User: The target is a DUF2147 domain-containing protein from bacteria: MRHLSTILTAICLMWATSVATEPALGVWKSEPGETGGYIHVEIMPCENNLCGIIIEVVGNDNRSIIGRNIINGMKIKGNGKYNGGTIWAPDTDKTYRSHMTLDEDVLTVSGCVAIILCRGQKWTRLE

The starting binder is a nanobody: QVQLVETGGGLVQPGGSLRLSCTASGFTLEDYGARWVRQAPGKGLEWLSGILRSGKTGTYADSVKGRFTISRDNAKNTLYLQMNSLQPDDTAVYFCAATGPPPGGGRPRGAYVFYWGQGTQVTVSS

In silico complex, binder last:
Amino acid sequence: MRHLSTILTAICLMWATSVATEPALGVWKSEPGETGGYIHVEIMPCENNLCGIIIEVVGNDNRSIIGRNIINGMKIKGNGKYNGGTIWAPDTDKTYRSHMTLDEDVLTVSGCVAIILCRGQKWTRLE
Amino acid sequence: QVQLVETGGGLVQPGGSLRLSCTASGFTLEDYGARWVRQAPGKGLEWLSGILRSGKTGTYADSVKGRFTISRDNAKNTLYLQMNSLQPDDTAVYFCAATGPPPGGGRPRGAYVFYWGQGTQVTVSS
């Protein structure tokens, strides 16, 4: 239409088919807590890293966290290893340094207090 | 070739409405998890709502719940976002995205793709 429309068409073709092929992408179910509640987290690209976003809450009344980032800045290291990111604990509103390891359809997501006190949870793939 | 194309953005006054469309080419959108995501100037990505590969819907980010409605028309291979009661804080580039197995099948388990559209600008201003 206008000169800008022509430029946008060319740019759209370059951007319209961005493909990321990373095994950690997709929807994951968190490990159920002591009350049986759990969340669904979608892992997606964010810039050069991975982010995790809460997309569902099950067995818990706190649905206001849906849409919020739970994993930020997670760097891909290769061979199913991911580090350098953070994980937010909605229950305590605390953020921890985080790393993840992927083995097939199980993603072990760890939050660490200091570099040596780490606690991991096993998330299983939903989609 | 695989493509997602968003349309329907524009300039609207506070309280107004817009309907965004996202049409997929080169793959069947129904077989993928699909969602809307937005990015305001100088901010990170915000997930708004999605339809899972299972077809499950009904989840919205708290910031848009009650104002936005996601839907999909499989015959048109198109995802929609109806946006009502728009506010200046809704100003952003809106992207649709799809996640699922690579087209063509026959790949190792855990190989997933994530397709982005080019985005459509929504500006809410008095």

How does it sit?

Advisor: Its CDR3 and the adjoining framework pair backbones with target Ser18 and Ala20. CDR2 meets target Glu127, framework Trp47 rests against target Ile53 and Ile55, and CDR1 reaches target Glu42. Numbering is sequential along each chain, and mutations always belong to the binder. Structures and binding changes alike are computed, not measured in a laboratory.

User: With the start as the reference, what do p.Arg35Asn and p.Leu52Phe do to binding?

Advisor: Arg35 in CDR1 forms a salt bridge with target Glu42, and Leu52 in CDR2 lies against target Glu127. Predicted binding weakens greatly. The variant cannot be placed reliably, so lost charge and added bulk are only possible causes.

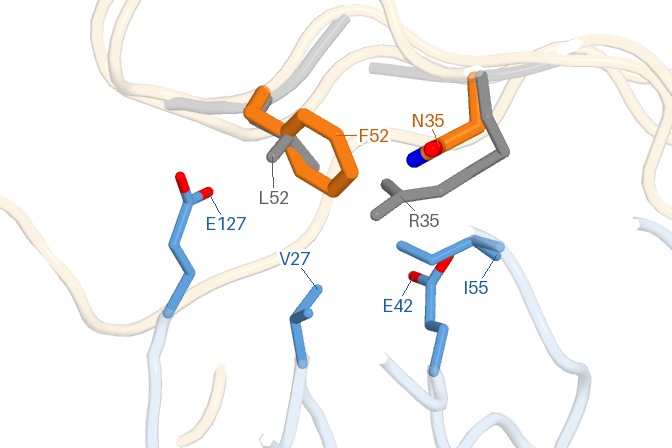
Mutations p.Arg35Asn and p.Leu52Phe are overlaid on the reference pose near target Glu42 and Glu127, with old side chains gray, new ones orange and target residues blue. Throughout, dashed lines are the polar contacts of just the one model drawn; the text follows the consensus of the predictions, so the two can differ.

User: Is complex formation favoured by p.Arg35His, p.Thr59Lys and p.Val113Met?

Advisor: Besides Arg35, this replaces CDR2's Thr59, which touches target Ile55 and Ile66 and hydrogen-bonds to target Glu56, and CDR3's Val113, against target Thr21. Formation is predicted to be disfavoured. No dependable pose emerges, though mostly neutral histidine may pair poorly with glutamate.

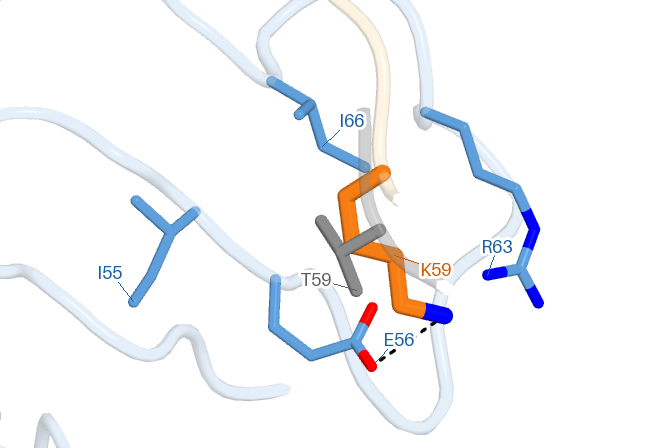
Mutation p.Thr59Lys is shown with target Ile55, Glu56, Arg63 and Ile66.

User: Tell me plainly whether p.Lys56Ala with p.Gly110Arg helps or harms.

Advisor: Lys56 in CDR2 only grazes target Glu56, as Gly110 in CDR3 does target Pro23. The pair helps predicted binding greatly, and this variant becomes the reference. Ala56 makes no lasting contact, and Arg110 just brushes target Pro23 and Asp105. Elsewhere, binder Trp47 gains target Ile66 and binder Phe114 gains target Leu25. Arginine may suit the nearby acid, but neither mutation can be credited alone.

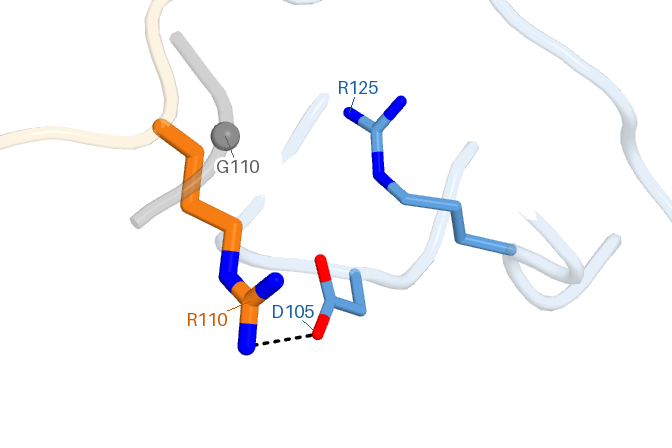
Mutation p.Gly110Arg is shown with target Asp105 and Arg125.

User: What does p.Phe114Trp do to binding?

Advisor: Phe114 in CDR3 sits against target Leu25, Met44 and Pro45, its backbone bonded to target Ala20. Predicted binding strengthens greatly, making this the reference. Tryptophan keeps the backbone bond and covers target Glu42, Met44 and Pro45, while framework Val37 and Leu45 gain target Met44 and Cys46, respectively. The larger ring probably fills this patch better, outweighing two hydrogen bonds lost by binder Thr59.

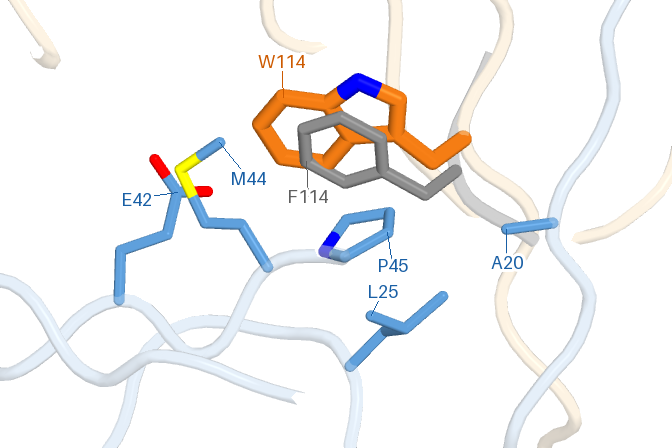
Mutation p.Phe114Trp is shown with target Ala20, Leu25, Glu42, Met44 and Pro45.

User: Do p.Arg35Lys, p.Leu52Ile and p.Ser54Asn favour the complex?

Advisor: Arg35 pairs with target Glu42, while CDR2's Leu52 touches target Glu127 and Ser54 hydrogen-bonds to it. The complex is strongly disfavoured in the prediction. Lys35 preserves the salt bridge, but Ile52 scarcely reaches target Glu127 and Asn54 disengages, suggesting that a looser CDR2 contributes.

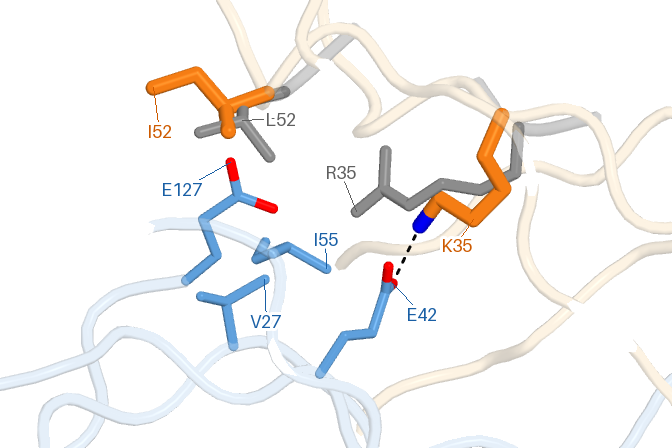
Mutations p.Arg35Lys and p.Leu52Ile are shown with target Glu42 and Glu127.

User: Do p.Val113Leu and p.Trp114Thr help or harm?

Advisor: Val113 contacts target Val19 and Thr21, and Trp114 covers target Glu42, Met44 and Pro45. They harm predicted binding badly. Of that packing, Leu113 retains only target Thr21 and Thr114 only target Pro45. Threonine is probably too small to span the patch.

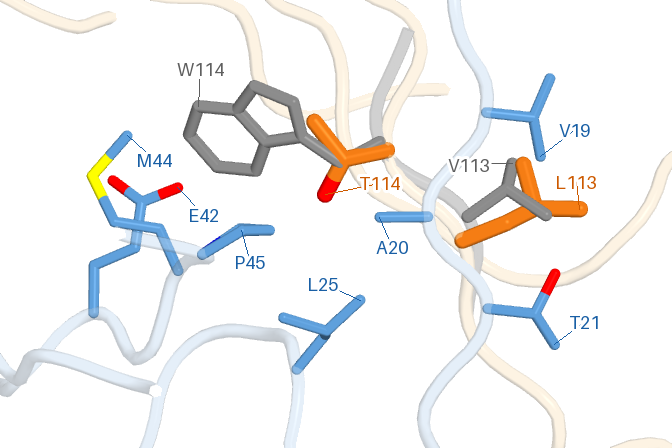
Mutations p.Val113Leu and p.Trp114Thr are shown with target Val19, Thr21, Met44 and Pro45.

User: What does p.Trp114Leu do alone?

Advisor: It removes the same ring from target Glu42, Met44 and Pro45, and modelled binding weakens sharply. Leucine keeps the backbone bond but lies against target Pro45 alone. Hydrophobicity apparently falls short without tryptophan's broad surface.

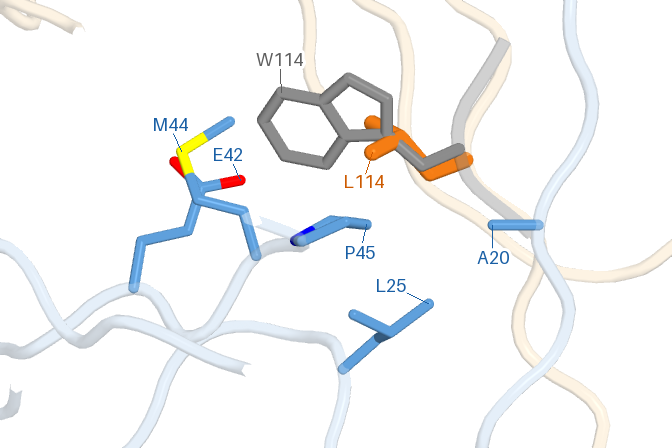
Mutation p.Trp114Leu is shown with target Glu42, Met44 and Pro45.

User: Is formation favoured by p.Thr59Val and p.Tyr115Asp?

Advisor: In this reference, Thr59 hydrogen-bonds to the backbone of target Ile55, and CDR3's Tyr115 rests on target Thr17 and Val19. Formation is predicted to be strongly disfavoured. Val59 touches target Ile55 but has no hydroxyl to bond with, and Asp115 keeps only target Val19. Either loss could matter.

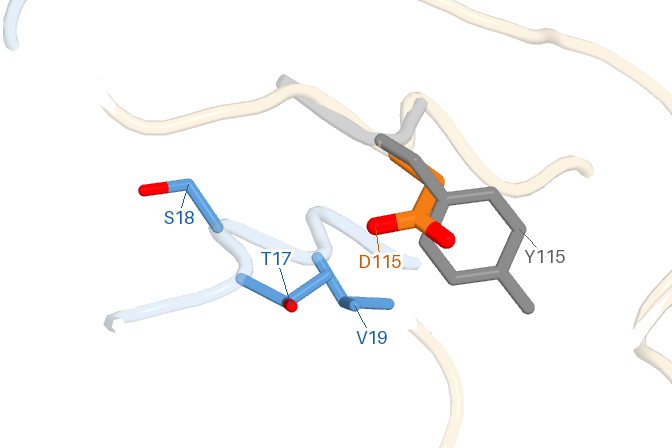
Mutation p.Tyr115Asp is shown with target Thr17, Ser18 and Val19.

User: Plainly, does p.Arg53Ser help or harm?

Advisor: Arg53 in CDR2 bonds through its backbone to target Glu127. The mutation greatly harms predicted binding. Serine keeps that bond and adds another, although binder Ser54 loses its backbone bond there and two framework contacts disappear. The local contacts explain this poorly; losing positive charge near an acid may contribute.

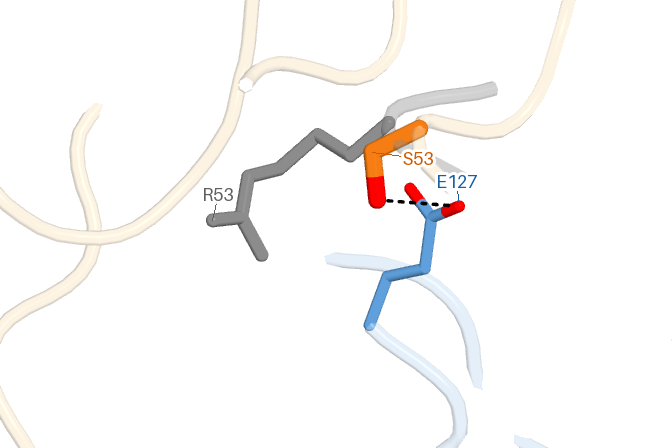
Mutation p.Arg53Ser is shown with target Glu127.

User: What do p.Leu52His, p.Thr59Trp and p.Arg110His do?

Advisor: Leu52 touches target Glu127, Thr59 bonds to target Ile55, and Arg110 now forms a salt bridge with target Asp105. Computed binding weakens greatly. The pose shifts: His52 bonds to target Glu127, Trp59 spreads across target Ile53, Ile55, Ile66 and Gly67, and His110 meets target Arg125. These gains apparently cannot repay the lost salt bridge and framework packing.

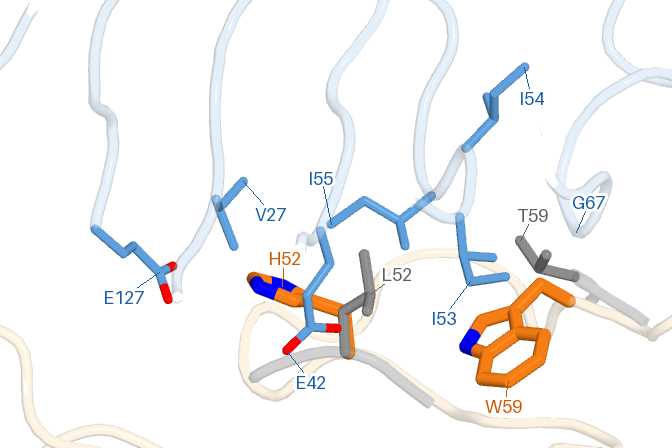
Mutations p.Thr59Trp and p.Leu52His are shown near target Ile53, Ile55 and Glu127, with the old binder overlaid on the new pose.

User: Do p.Leu52Ile and p.Tyr115Thr favour or disfavour the complex?

Advisor: Leu52 lies against target Glu127, and Tyr115 against target Thr17 and Val19. The prediction strongly disfavours it. Ile52 contacts target Ile55 instead, binder Arg53 loses its backbone bond, and Thr115 has no stable partner. Both loops probably lose some grip.

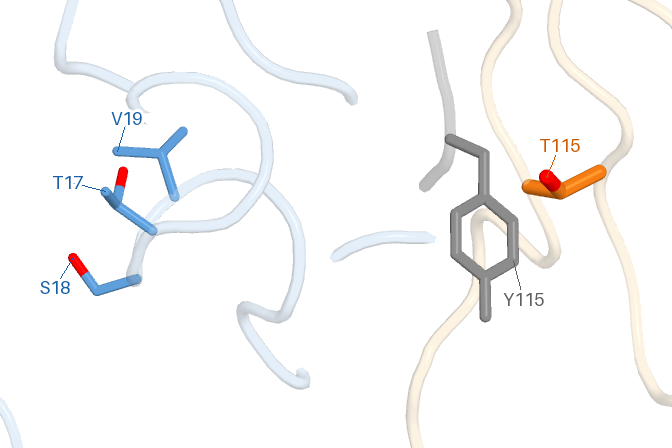
Mutation p.Tyr115Thr is shown with target Thr17, Ser18 and Val19.

User: Does p.Trp114Tyr help or harm?

Advisor: Trp114 spans target Glu42, Met44 and Pro45. Tyrosine harms predicted binding severely. It keeps the latter two but misses target Glu42, and binder Val37 and Leu45 lose their contacts. As with phenylalanine, a single ring seems insufficient.

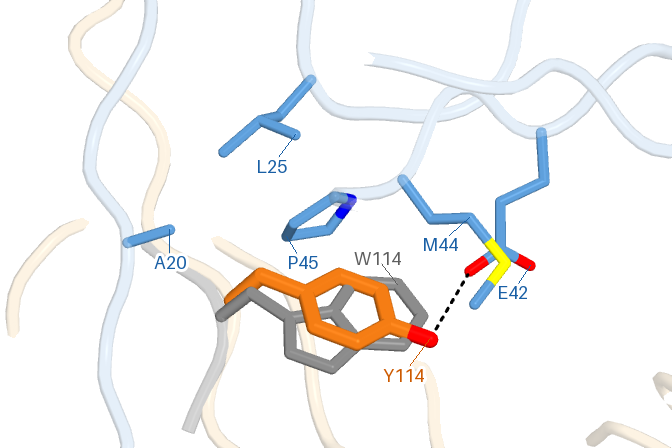
Mutation p.Trp114Tyr is shown with target Glu42, Met44 and Pro45.

User: What happens to binding with p.Arg35Ser, p.Tyr112Asn and p.Tyr115Arg?

Advisor: Tyr112 in CDR3 pairs backbones with target Glu22 and touches target Leu25 and Glu127. Arg35 holds target Glu42, and Tyr115 covers target Thr17 and Val19. Expected binding weakens greatly. The pose is uncertain, but losing a salt bridge and two aromatic rings together is plausibly costly.

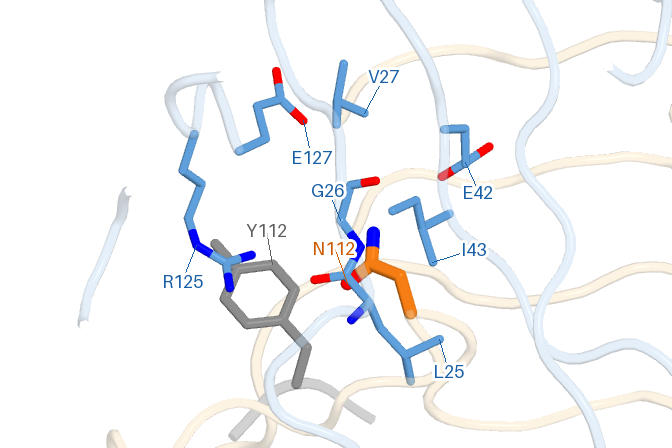
Mutation p.Tyr112Asn is overlaid on the reference pose near target Leu25, Arg125 and Glu127.

User: Is formation favoured by p.Arg53His?

Advisor: Arg53 supplies a backbone bond to target Glu127. Formation is predicted to be strongly disfavoured. Histidine touches and hydrogen-bonds to that glutamate, yet binder Ser54 loses its backbone bond, as with serine at 53. A long, positive side chain may help hold this loop in place.

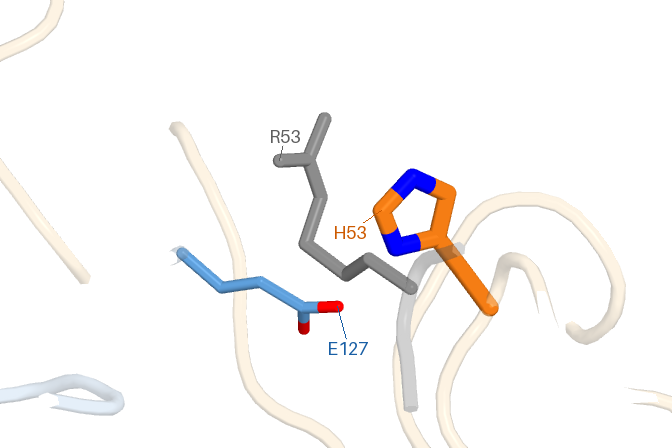
Mutation p.Arg53His is shown with target Glu127.

User: Tell me whether p.Ser54Ile, p.Thr57Lys and p.Pro102Val help or harm.

Advisor: Ser54 bonds to target Glu127 through backbone and side chain, while CDR2's Thr57 and CDR3's Pro102 have no consistent partners. Together the mutations help predicted binding, and this becomes the reference. Ile54 keeps the backbone bond and leans on target Glu127, Lys57 forms a salt bridge with target Glu56, and Val102 skims target Thr21. The new charge pair is a plausible contributor, though it is not isolated.

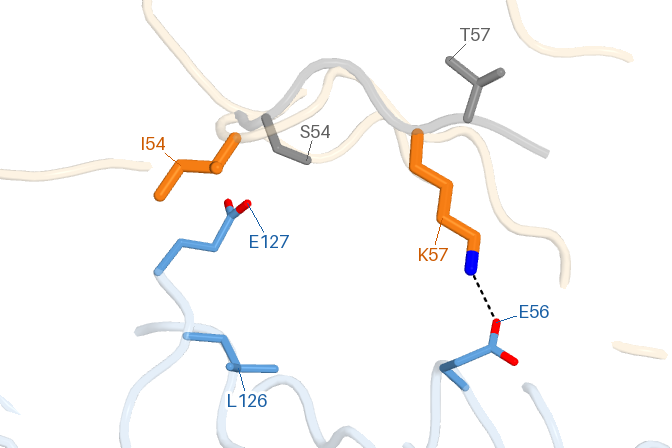
Mutations p.Ser54Ile and p.Thr57Lys are shown with target Glu56, Leu126 and Glu127.

User: What do p.Arg35Gln, p.Leu52Val and p.Tyr115Phe do?

Advisor: The old residues still contact target Glu42, Glu127, and Thr17 with Val19, respectively. Predicted binding weakens greatly. Without a trustworthy pose, contacts cannot explain it, though glutamine lacks the charge for a salt bridge.

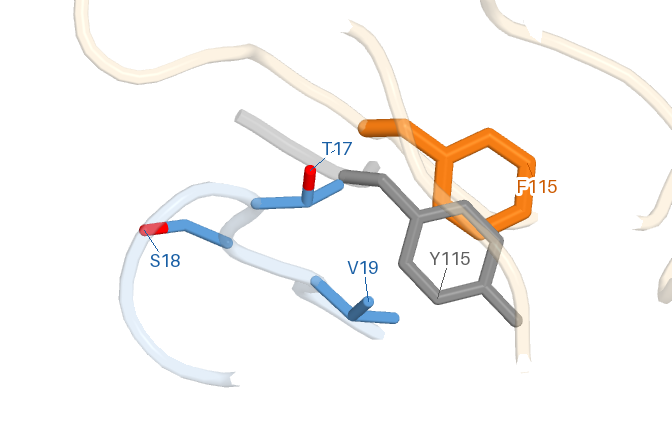
Mutation p.Tyr115Phe is shown with target Thr17, Ser18 and Val19.

User: Is the complex favoured by p.Arg35Lys, p.Arg110Ile and p.Tyr112Glu?

Advisor: Arg35 pairs with target Glu42, Arg110 now touches target Glu104, and Tyr112 covers target Pro23, Leu25 and Arg125, hydrogen-bonding to the last. The modelled complex is strongly disfavoured. Lys35 keeps its salt bridge and Glu112 makes one with target Arg125, but Glu112 packs only against target Leu25, and Ile110 merely grazes target Pro23. An added charge pair seemingly cannot replace the lost packing.

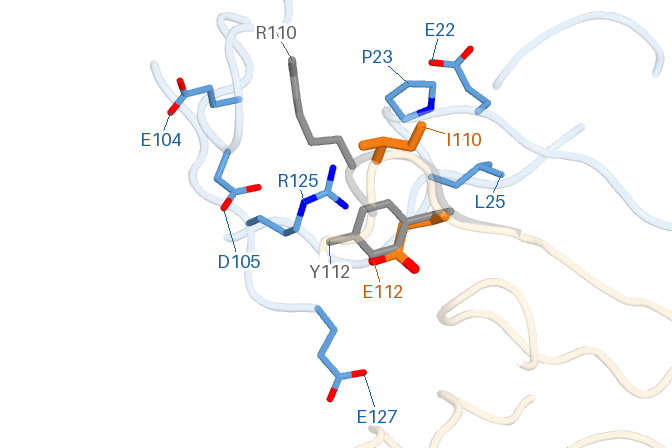
Mutations p.Tyr112Glu and p.Arg110Ile are shown with target Pro23, Leu25, Glu104 and Arg125.

User: Do p.Arg35Lys and p.Arg53Lys help or harm?

Advisor: Arg35 lies against target Glu42 and forms a salt bridge with it; Arg53 lies against target Glu127 and bonds to it through the backbone. The pair harms predicted binding. The lysines keep the bridge and bond but lose the packing, and binder Trp47 loses a hydrogen bond to target Glu42. Arginine's broad, flat end may matter beyond its charge.

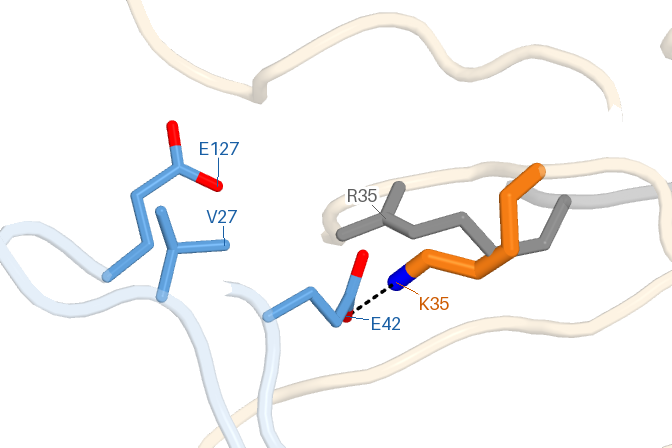
Mutation p.Arg35Lys is shown with target Val27, Glu42 and Glu127.

User: Which design ranks highest overall?

Advisor: The variant carrying p.Lys56Ala, p.Gly110Arg, p.Phe114Trp, p.Ser54Ile, p.Thr57Lys and p.Pro102Val, which has a confidently modelled interface and far better predicted binding than the start.

Its sequence is: QVQLVETGGGLVQPGGSLRLSCTASGFTLEDYGARWVRQAPGKGLEWLSGILRIGAKGTYADSVKGRFTISRDNAKNTLYLQMNSLQPDDTAVYFCAATGPVPGGGRPRRAYVWYWGQGTQVTVSS

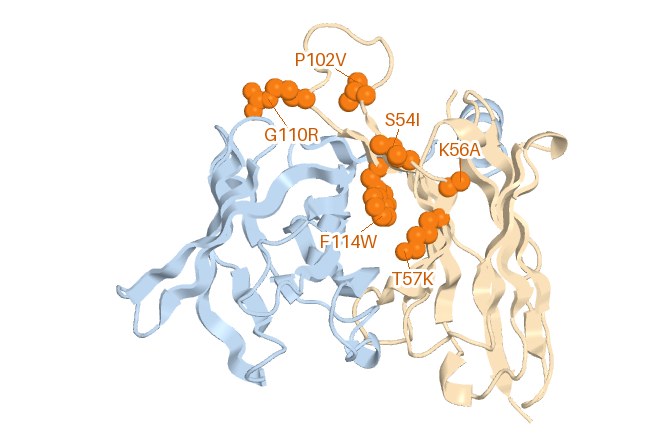
The whole final complex is shown with the target pale blue, the binder pale orange and side chains differing from the start as orange spheres.

User: What does this target want from a binder?

Advisor: The predictions most clearly favour tryptophan at binder position 114, across target Glu42, Met44 and Pro45, and arginine at 53, beside target Glu127. Single mutations support both.

Combined mutations suggest keeping Arg35 against target Glu42, Leu52 against target Glu127, and tyrosines at 112 and 115, where CDR3 runs along the target's backbone. They also point towards positive side chains at 57 and 110, near target Glu56 and the target's Glu104 and Asp105.

The predictions disfavour shrinking the CDR3 aromatics or removing positive charge opposite these acids. Even lysine for arginine deserves caution, and a new hydrogen bond or salt bridge is no assurance of improvement when the surrounding packing is lost.